# Editing a minibinder against a putative Paenibacillus transcriptional regulator

Target, a putative transcriptional regulator from Paenibacillus (possibly a single domain of it): MQTPAITRIGATIRAFRKSRNLTLEQFAELTDSTVSYIGTIERGEQNITIQTLDKIAQAFDIDIFDLLSVSQVPNETIREVQALLLQQDDFHQKKFLAILKEFVKSPENGK

Starting minibinder: MSEQLRRLAEAIYDVMEVQYPEAKEFSEEEREMIINKIAYELERDPNKDYGDLIDENYEEMKKARQ

Predicted structure:
């Protein structure tokens, strides 16, 4: 049964998969799962065990808390930004923040 | 119970509050009971479903509150 939590964690997993440039087939193999199962998870059509969430987090080189934390953000764009940044080193994360600060001060040519 | 399991149970509780806004009205005692139960379930069965941890514990507390 689909619920907001199931839908959000599935969308979050998809955001992480895409941020790592993985196809469903590659992701299924990486997690020792089937394409069909992973697809249902990403679409929020299937409940998922805590053990499988942990395995998925390990495949993304993050911990399960990162998955849960990102999933709590209702905004899909912000979730995707977080998924991308969690793969980046400190230098690139700081560079992104600096660019973002400039963007919000001067959303165009500085105005 | 490990600090990691407690921390995970707290994170799952936070998801439950987003899913079921009425859970924000639960008392601190009720919150502690749910977190402890989630942590216990995780310790005994890592194959427990994520959605079930959220839904079943919410519904159980709702029923108890009547």
């Amino acid at each position: 049964m689909q619920t907001p939590a199931i839908t959000r964690i599935g969308a979050t997993i998809r955001a992480f998969r895409k941020s790592r440039n993985l196809t469903l087939e590659q992701f299924a193999e990486l997690t020792d799962s089937t394409v069909s199962y992973i697809g249902t998870i990403e679409r929020g059509e299937q409940n998922i065990t805590i053990q499988t969430l942990d395995k998925i987090a390990q495949a993304f080189d993050i911990d399960i808390f990162d998955l849960l934390s990102v999933s709590q953000v209702p905004n899909e764009t912000i979730r995707e930004v977080q998924a991308l940044l969690l793969q980046q080193d400190d230098f690139h994360q700081k560079k992104f923040l600096a660019i973002l600060k400039e963007f919000v001060k001067s959303p165009e040519n500085g105005k | 119970m490990s600090e990691q399991l407690r921390r995970l149970a707290e994170a799952i509780y936070d998801v439950m509050e987003v899913q079921y806004p009425e859970a924000k009205e639960f008392s601190e005692e009720e919150r502690e009971m749910i977190i402890n139960k989630i942590a216990y379930e995780l310790e005994r069965d890592p194959n427990k479903d994520y959605g079930d941890l959220i839904d079943e514990n919410y519904e159980e507390m709702k029923k108890a509150r009547q």

All structures and binding effects here are computed, and none has been tested experimentally.

## p.Ala11Ile, p.Asp14Leu, p.Pro46Asp and p.Tyr50Glu

In the starting binder, Ala11 rests on target Phe65, Asp14 grazes target Gln72, and Pro46 forms a backbone hydrogen bond with target Gln51. Binder Tyr50 sits among the target's Ala5, Ile9, Ile48, Ile50, Leu53 and Leu68, and bonds to the Ile48 backbone.

Replacing all four is predicted to be severely damaging, so the starting design stays. The model finds no reliable complex. Putting a charged glutamate in the tyrosine's hydrophobic pocket is the likeliest cause, though the other edits may contribute.

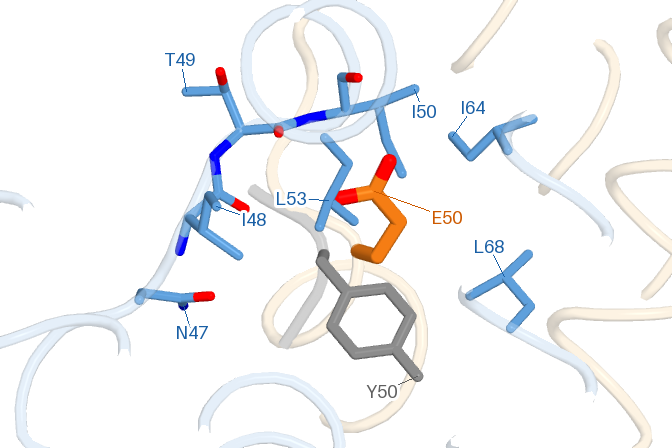
Binder p.Tyr50Glu, overlaid on the earlier pose, with the old side chain gray, the new one orange, and target residues including Ile48, Ile50, Leu53 and Leu68 blue. The close-ups each come from a single predicted structure, whose polar contacts are dashed; the text counts only contacts that most of the models share.

## p.Asp14Gly and p.Asp49Glu

Binder Asp14, in helix 1, only skims target Gln72. Binder Asp49, in the loop before helix 4, lies against target Asn47.

This mutant is predicted to bind better and becomes the best design so far. Glu49 keeps the Asn47 contact and adds a hydrogen bond, plausibly because its extra methylene lets the carboxylate reach the amide. Gly14 remains peripheral, and binder Tyr50 loses its packing against target Ile48. The new bond is an appealing explanation, but the two edits cannot be separated.

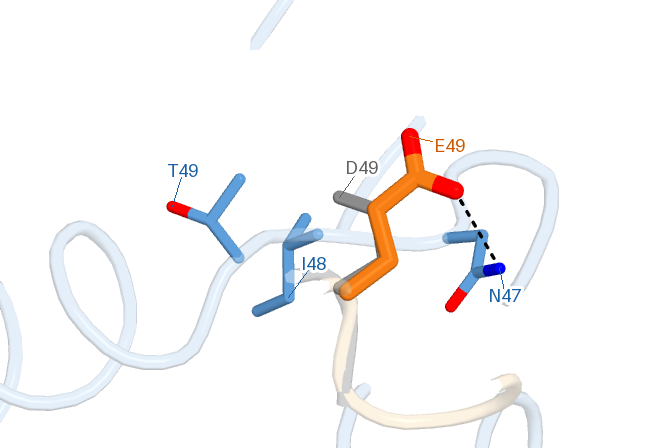
Binder p.Asp49Glu beside target Asn47, Ile48 and Thr49.

## p.Ala11Ile and p.Val15Ile

Both edits enlarge hydrophobic side chains on helix 1, where binder Ala11 now touches target Leu68 and binder Val15 touches target Gln72.

The pair is predicted to be neutral and is not kept. Ile11 spans target Phe65, Leu68 and Gln72, while Ile15 reaches target Ala5, Leu68 and Gln72. Binder Leu8 and Ile12 also settle against Leu68, and binder Val18 leaves Gln72. The patch evidently has room for isoleucine, but the contacts don't explain why broader packing brings no gain.

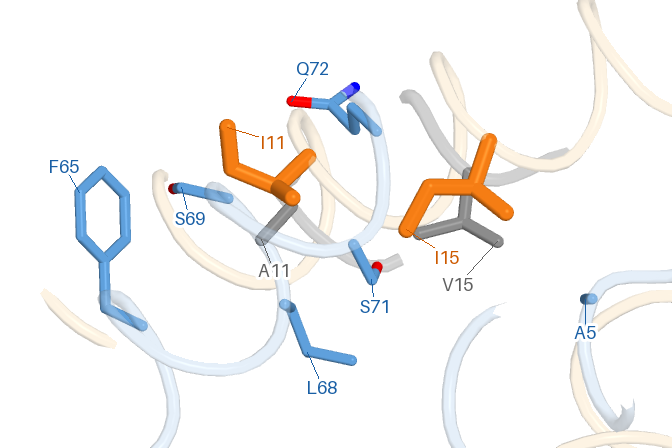
Binder p.Ala11Ile and p.Val15Ile near target Ala5, Phe65, Leu68 and Gln72.

## p.Ala11Leu, p.Pro21Gly, p.Pro46Ser and p.Tyr50Phe

Binder Ala11 contacts target Leu68, Pro21 contacts target Gln2, and Pro46 bonds to the backbone of target Gln51. Binder Tyr50 fills the hydrophobic pocket.

By the model, this mutant is much less likely to bind, and it is dropped. Leu11 touches target Phe65, Leu68 and Ser69, and its backbone bonds to Gln72. Gly21 loses its contact, Ser46 still hydrogen-bonds to Gln51, and Phe50 keeps the tyrosine's partners. So little is lost that the contacts leave the result unexplained. Removing two rigid prolines or the tyrosine hydroxyl could be responsible.

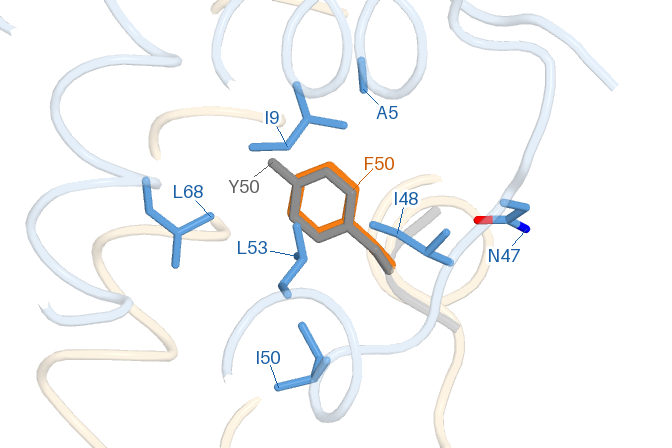
Binder p.Tyr50Phe among target Ala5, Ile9, Ile50, Leu53 and Leu68.

## p.Arg7Ile and p.Ile12Met

On helix 1, binder Arg7 leans on target Phe65, and binder Ile12 lies at the fringe of target Ile50 and Leu68.

The edits are predicted to be very harmful and are discarded. No dependable binding mode emerges. Isoleucine may lack the reach that lets arginine lie across an aromatic ring, or flexible methionine may support the helix less well than Ile12 does.

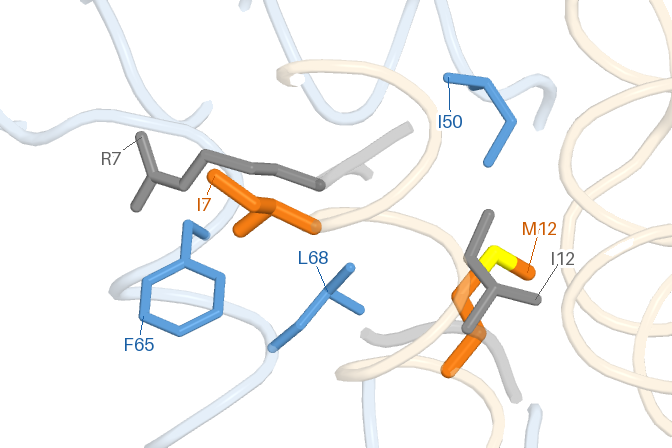
Binder p.Arg7Ile and p.Ile12Met with target Ile50, Phe65 and Leu68.

## p.Arg7Tyr, p.Leu8Asp, p.Pro21Ala and p.Asn47Ser

Binder Arg7 and Leu8 share target Phe65, and Leu8 also meets target Ile64. Binder Pro21 touches target Gln2, while the binder's own Asn47 brushes target Thr49 and Gln51.

Binding is predicted to be far worse, leaving the best design so far unchanged. The model cannot place this mutant with confidence. Asp8 is my main suspect, since a carboxylate pressed against isoleucine and phenylalanine gives up water and gains no polar partner.

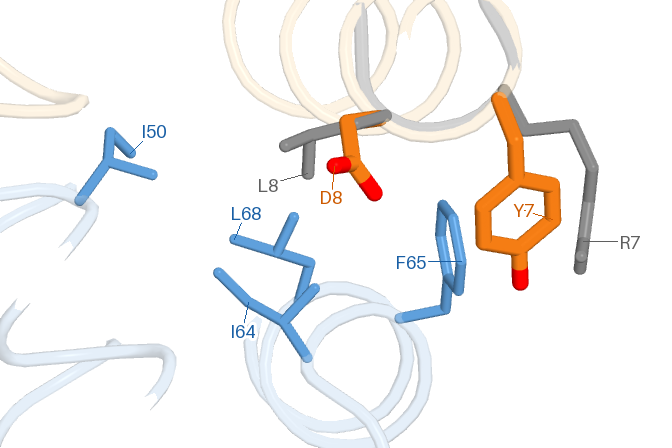
Binder p.Arg7Tyr and p.Leu8Asp, superimposed on the earlier pose, near target Ile64, Phe65 and Leu68.

## p.Gln19Ser and p.Pro46Leu

Binder Gln19 rests on target Pro4 and hydrogen-bonds to the backbone of target Ala5. Binder Pro46 makes its backbone bond with target Gln51.

This pair is predicted to be strongly deleterious and is left behind. Ser19 still touches Pro4 and Ala5, and Leu46 touches Gln51, but both hydrogen bonds disappear. Binder Ile12 and Val15 gain target Leu68 and binder Tyr20 gains Pro4, while Val15 loses target Gln72 and Tyr50 loses target Ile50. Serine is probably too short for the glutamine's bond, and leucine may let the loop shift.

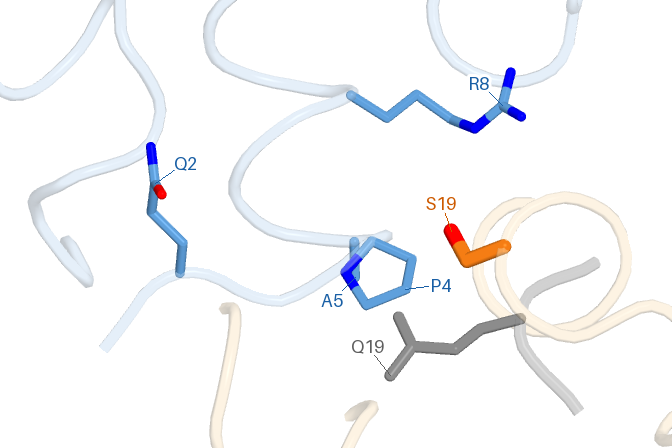
Binder p.Gln19Ser beside target Gln2, Pro4, Ala5 and Arg8.

## p.Gly14Leu, p.Lys48Arg, p.Glu49Asp and p.Gly51Asn

Binder Gly14 hardly meets target Gln72. Binder Lys48 pairs backbone to backbone with target Ile50, while the Glu49 side chain and Gly51 backbone both hydrogen-bond to target Asn47.

The model rates this mutant far less likely to bind, so it goes no further. Its placement on the target is unresolved. Asp49 was compatible with a complex in the starting design, so it is probably not the whole cause. A side chain at position 51 might crowd the close backbone approach that glycine permits.

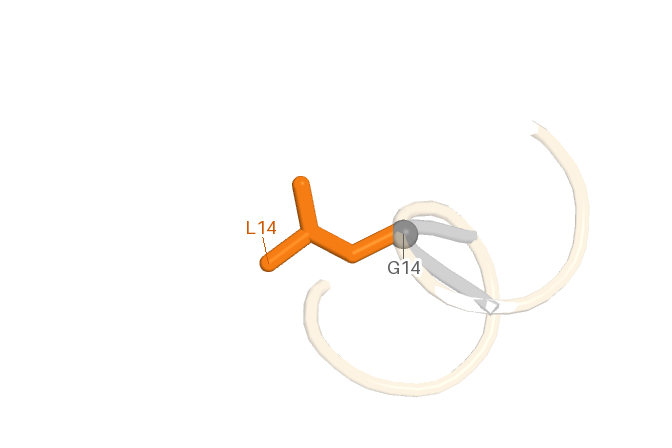
Binder p.Gly14Leu on the earlier pose, with no target residue near enough to draw.

## p.Pro46Val and p.Leu53Gln

Binder Pro46 holds the backbone of target Gln51, and binder Leu53, in helix 4, covers target Ile50.

Together the edits are predicted to be highly damaging, and neither is retained. There is no trustworthy complex to inspect. Polar glutamine should be a poorer neighbor for Ile50, and valine lacks the ring that restrains the loop, so both are plausible causes.

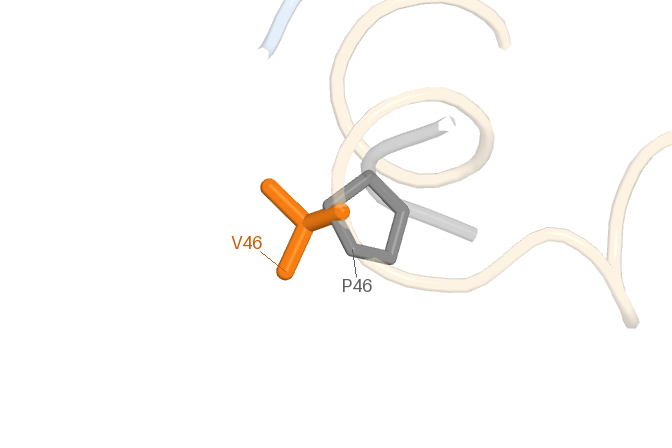
Binder p.Pro46Val overlaid on the earlier pose, with no target residue within drawing distance.

## p.Ala11Ile, p.Val15Ile, p.Val18Ala and p.Lys62Arg

Binder Ala11 touches target Leu68, and binder Val15 and Val18 both touch target Gln72. Binder Lys62, in helix 4, has no persistent target contact.

The combination is predicted to be beneficial, and all four edits join the best design so far. Ile11 covers target Phe65, Leu68 and Gln72, and Ile15 covers Leu68 and Gln72. Binder Leu8 and Ile12 also close onto Leu68. Because the isoleucines alone were neutral, the gain seems to need Ala18, Arg62 or both, although neither steadily touches the target. Their effect may be indirect, perhaps through alanine's preference for helices.

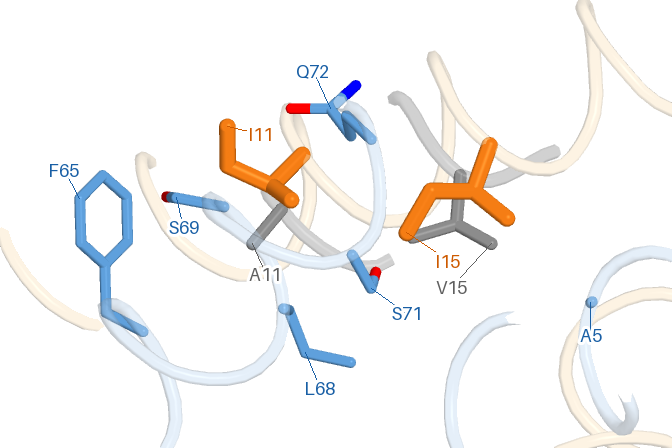
Binder p.Ala11Ile and p.Val15Ile facing target Phe65, Leu68 and Gln72.

## p.Leu8Gln and p.Ile54Val

Binder Leu8 now nestles against target Ile64, Phe65 and Leu68. Binder Ile54 makes only glancing contact with target Ala5.

A large deleterious effect is predicted, and the mutant is set aside. The model settles on no convincing arrangement. As with aspartate earlier, a polar group at position 8 probably suits this oily patch poorly, though Val54 could also loosen the binder's own packing.

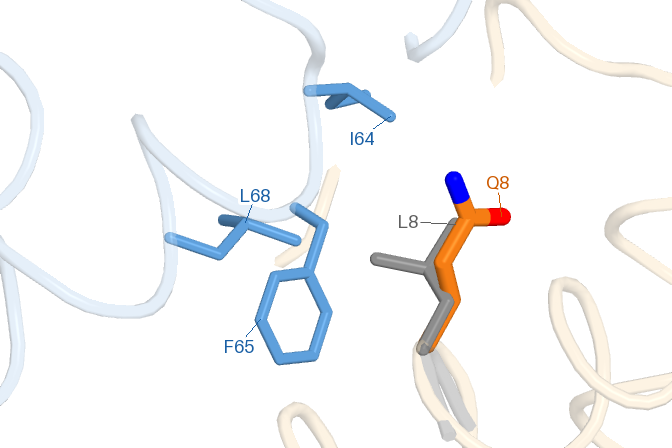
Binder p.Leu8Gln, placed on the earlier pose, by target Ile64, Phe65 and Leu68.

## p.Gln19Phe, p.Asn47Tyr, p.Tyr50His and p.Leu53Ile

Binder Gln19 bonds to the target Ala5 backbone, and binder Asn47 skims target Thr49 and Gln51. Binder Tyr50 occupies the pocket, with binder Leu53 alongside on target Ile50.

This mutant is predicted to bind much worse and is not adopted. No credible complex is found. Phenylalanine cannot supply the glutamine's side-chain hydrogen bond, and histidine is smaller and more polar than the pocket seems to favor, but blame cannot be assigned to one edit.

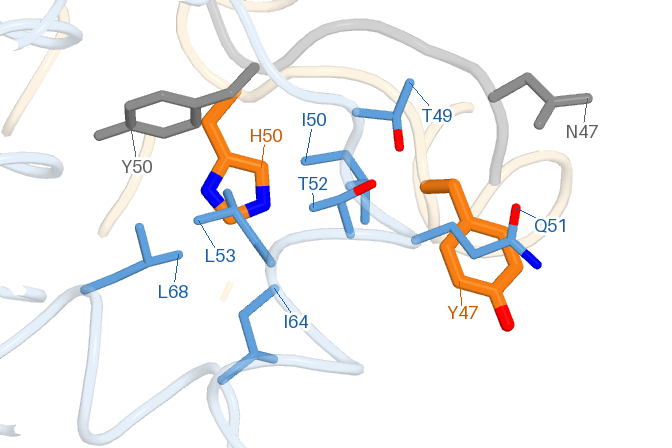
Binder p.Asn47Tyr and p.Tyr50His, laid over the earlier pose, near target Thr49, Ile50, Gln51 and Leu53.

## p.Ile11Leu, p.Ile12Trp, p.Lys48Tyr and p.Glu49Leu

Binder Ile11 spans target Phe65, Leu68 and Gln72, and binder Ile12 touches Leu68. In the loop, binder Lys48 bonds to the target Ile50 backbone and Glu49 to target Asn47.

The set is predicted to be harmful, though less drastically than the preceding mutant, and is not carried forward. Leu11 trades Gln72 for target Ser69. Tyr48 keeps the backbone bond, while Leu49 touches target Asn47 and Thr49 without hydrogen bonding. Trp12 reaches target Ile50 as binder Tyr50 and Leu53 lose it, and binder Leu8 leaves Leu68. The bulky indole may displace its neighbors, a cost that new contacts from binder Pro46 and Tyr50 apparently fail to offset.

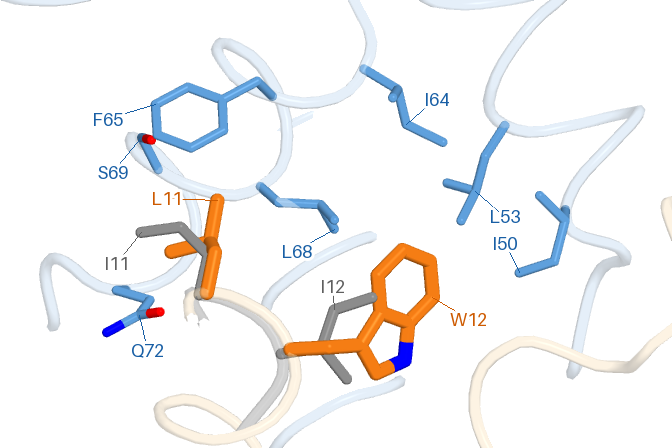
Binder p.Ile11Leu and p.Ile12Trp among target Ile50, Phe65, Leu68, Ser69 and Gln72.

## p.Ile11His and p.Asn47Tyr

Binder Ile11 lies across target Phe65, Leu68 and Gln72, whereas binder Asn47 only grazes target Thr49 and Gln51.

These edits are predicted to be very damaging, and the best design so far stands. The modeled docking is unreliable. A polar imidazole may fit badly against Phe65 and Leu68. Tyr47 also appeared in an earlier mutant that lost its binding mode, so it remains a suspect too.

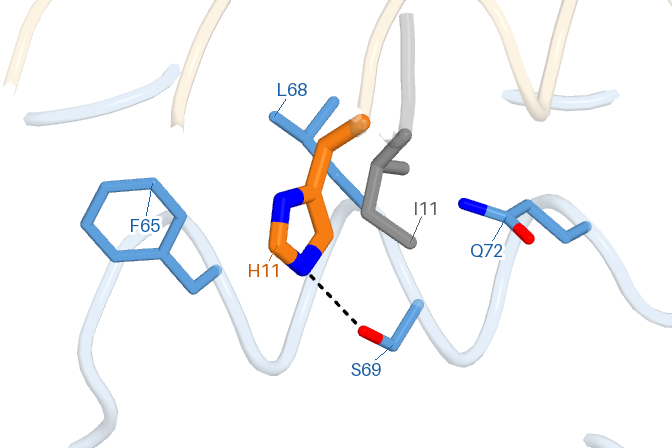
Binder p.Ile11His near target Phe65, Leu68, Ser69 and Gln72.

## p.Glu49Asp and p.Leu53Met

Binder Glu49 hydrogen-bonds to target Asn47, and binder Leu53 sits against target Ile50.

Although both edits are conservative, the mutant is far less likely to bind by the model and is rejected. It yields no well-defined complex. Shortening Glu49 may forfeit its hydrogen bond, but the starting design docked with aspartate there. That suggests a role for Met53, whose unbranched chain may fit Ile50 less snugly.

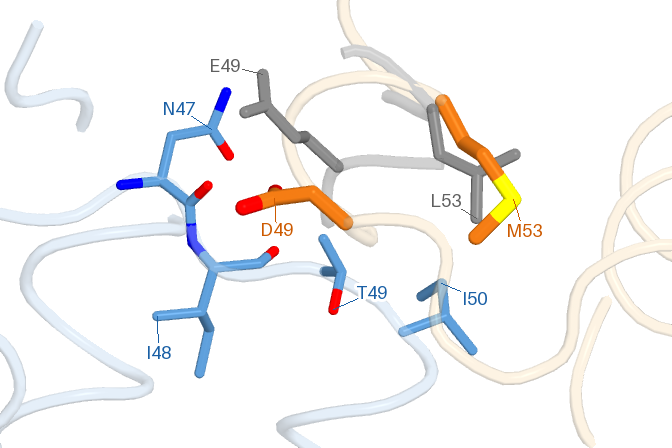
Binder p.Glu49Asp and p.Leu53Met, set on the earlier pose, beside target Asn47, Thr49 and Ile50.

## p.Leu8Trp, p.Ile15Leu, p.Lys48Thr and p.Ile54Val

Binder Leu8 contacts target Ile64, Phe65 and Leu68, and binder Ile15 contacts Leu68 and Gln72. Binder Lys48 bonds to the target Ile50 backbone, and binder Ile54 brushes target Ala5.

The model predicts much worse binding, so these edits are dropped. The interface rearranges, with Trp8 moving to target Ile50, Gln51 and Asp54, and Leu15 to target Ala5, Ile9 and Leu68. Binder Arg7 gains a salt bridge with target Asp63, but binder positions 46 and 48 lose their backbone bonds, and Val54 loses touch. Tryptophan may be too large for the leucine's site, pushing the binder out of register.

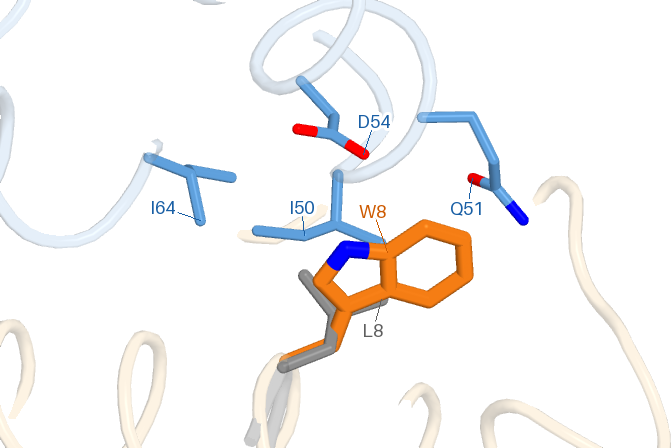
Binder p.Leu8Trp, with the old binder laid onto the new pose, near target Ile50, Gln51, Asp54 and Ile64.

## p.Leu8Tyr and p.Ile15Asp

Binder Leu8 and Ile15 both touch target Leu68. Leu8 also meets target Ile64 and Phe65, and Ile15 meets target Gln72.

This mutant is predicted to be strongly deleterious and is not kept. Tyr8 loses Phe65. Asp15 forms a salt bridge with target Arg8 and a hydrogen bond with Gln72, but leaves Leu68, as does binder Ile12. Binder Gln19 loses its hold on target Pro4 and Ala5. The new polar links apparently cannot repay the lost packing and backbone bond.

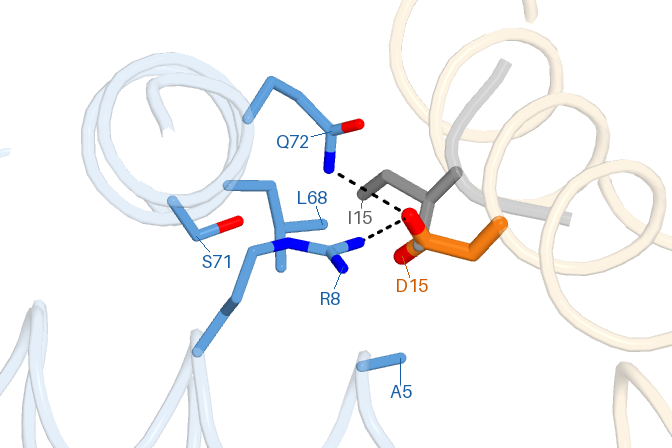
Binder p.Ile15Asp with target Ala5, Arg8, Leu68 and Gln72.

## p.Ile15Val and p.Pro46Ser

Binder Ile15 bridges target Leu68 and Gln72, while binder Pro46 bonds to the target Gln51 backbone.

The pair is predicted to be very harmful and is discarded. Val15 keeps only Gln72, binder Ile11 loses Gln72, and Ser46 preserves the backbone bond. These modest changes hardly explain so large a drop. Valine served at position 15 in earlier designs, whereas every mutant lacking Pro46 fares badly, which hints that loop rigidity matters.

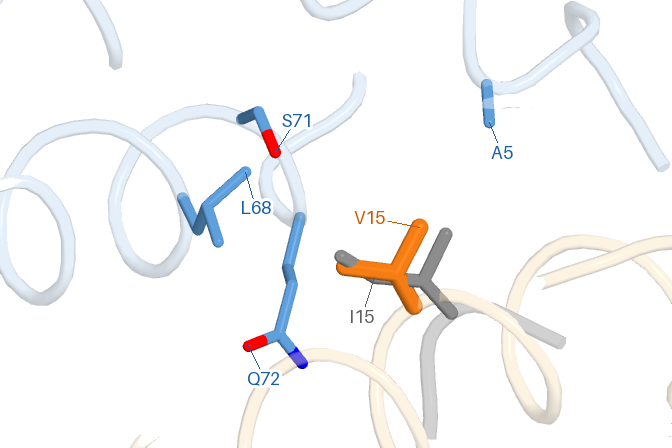
Binder p.Ile15Val beside target Ala5, Leu68, Ser71 and Gln72.

## The resulting design and what the target favors

The best design overall carries p.Ala11Ile, p.Asp14Gly, p.Val15Ile, p.Val18Ala, p.Asp49Glu and p.Lys62Arg. It has a confidently modeled interface and is predicted to bind far better than the starting binder.

Final sequence: MSEQLRRLAEIIYGIMEAQYPEAKEFSEEEREMIINKIAYELERDPNKEYGDLIDENYEEMRKARQ

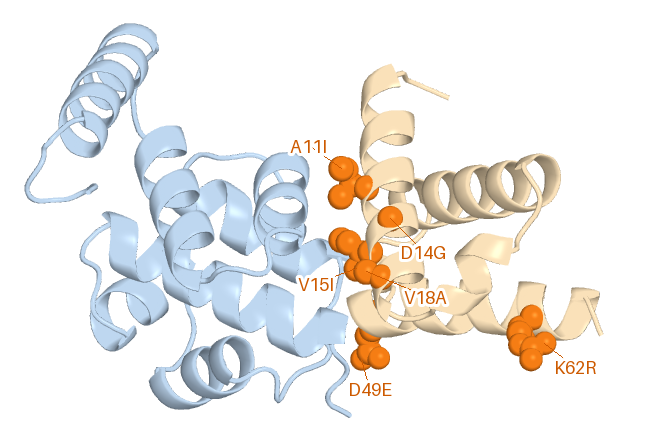
The final complex, with the target pale blue, the binder pale orange, and side chains that differ from the start as orange spheres.

The predictions favor medium-sized aliphatic side chains on binder helix 1. Leu8, Ile11, Ile12 and Ile15 surround target Leu68 and extend to target Ile64, Phe65 and Gln72, with binder Arg7 lying against Phe65. Binder Gln19 reaches the target Ala5 backbone.

They also favor binder Tyr50 in the pocket formed by target Ala5, Ile9, Ile50, Leu53 and Leu68, with binder Leu42 and Leu53 against target Ile50. Binder Pro46, Lys48 and Tyr50 pair with the backbone of target Gln51, Ile50 and Ile48, respectively. Binder Glu49, Gly51 and Asp52 hydrogen-bond to target Asn47.

The predictions disfavor polar or charged side chains at binder positions 8, 11, 15, 50 and 53, bulky aromatics at 8 and 12, and replacing Pro46. Even conservative edits at Tyr50 and Leu53 appear only in mutants that fare badly. Since every mutant combines edits, these preferences are inferred from patterns and are not established for any single position.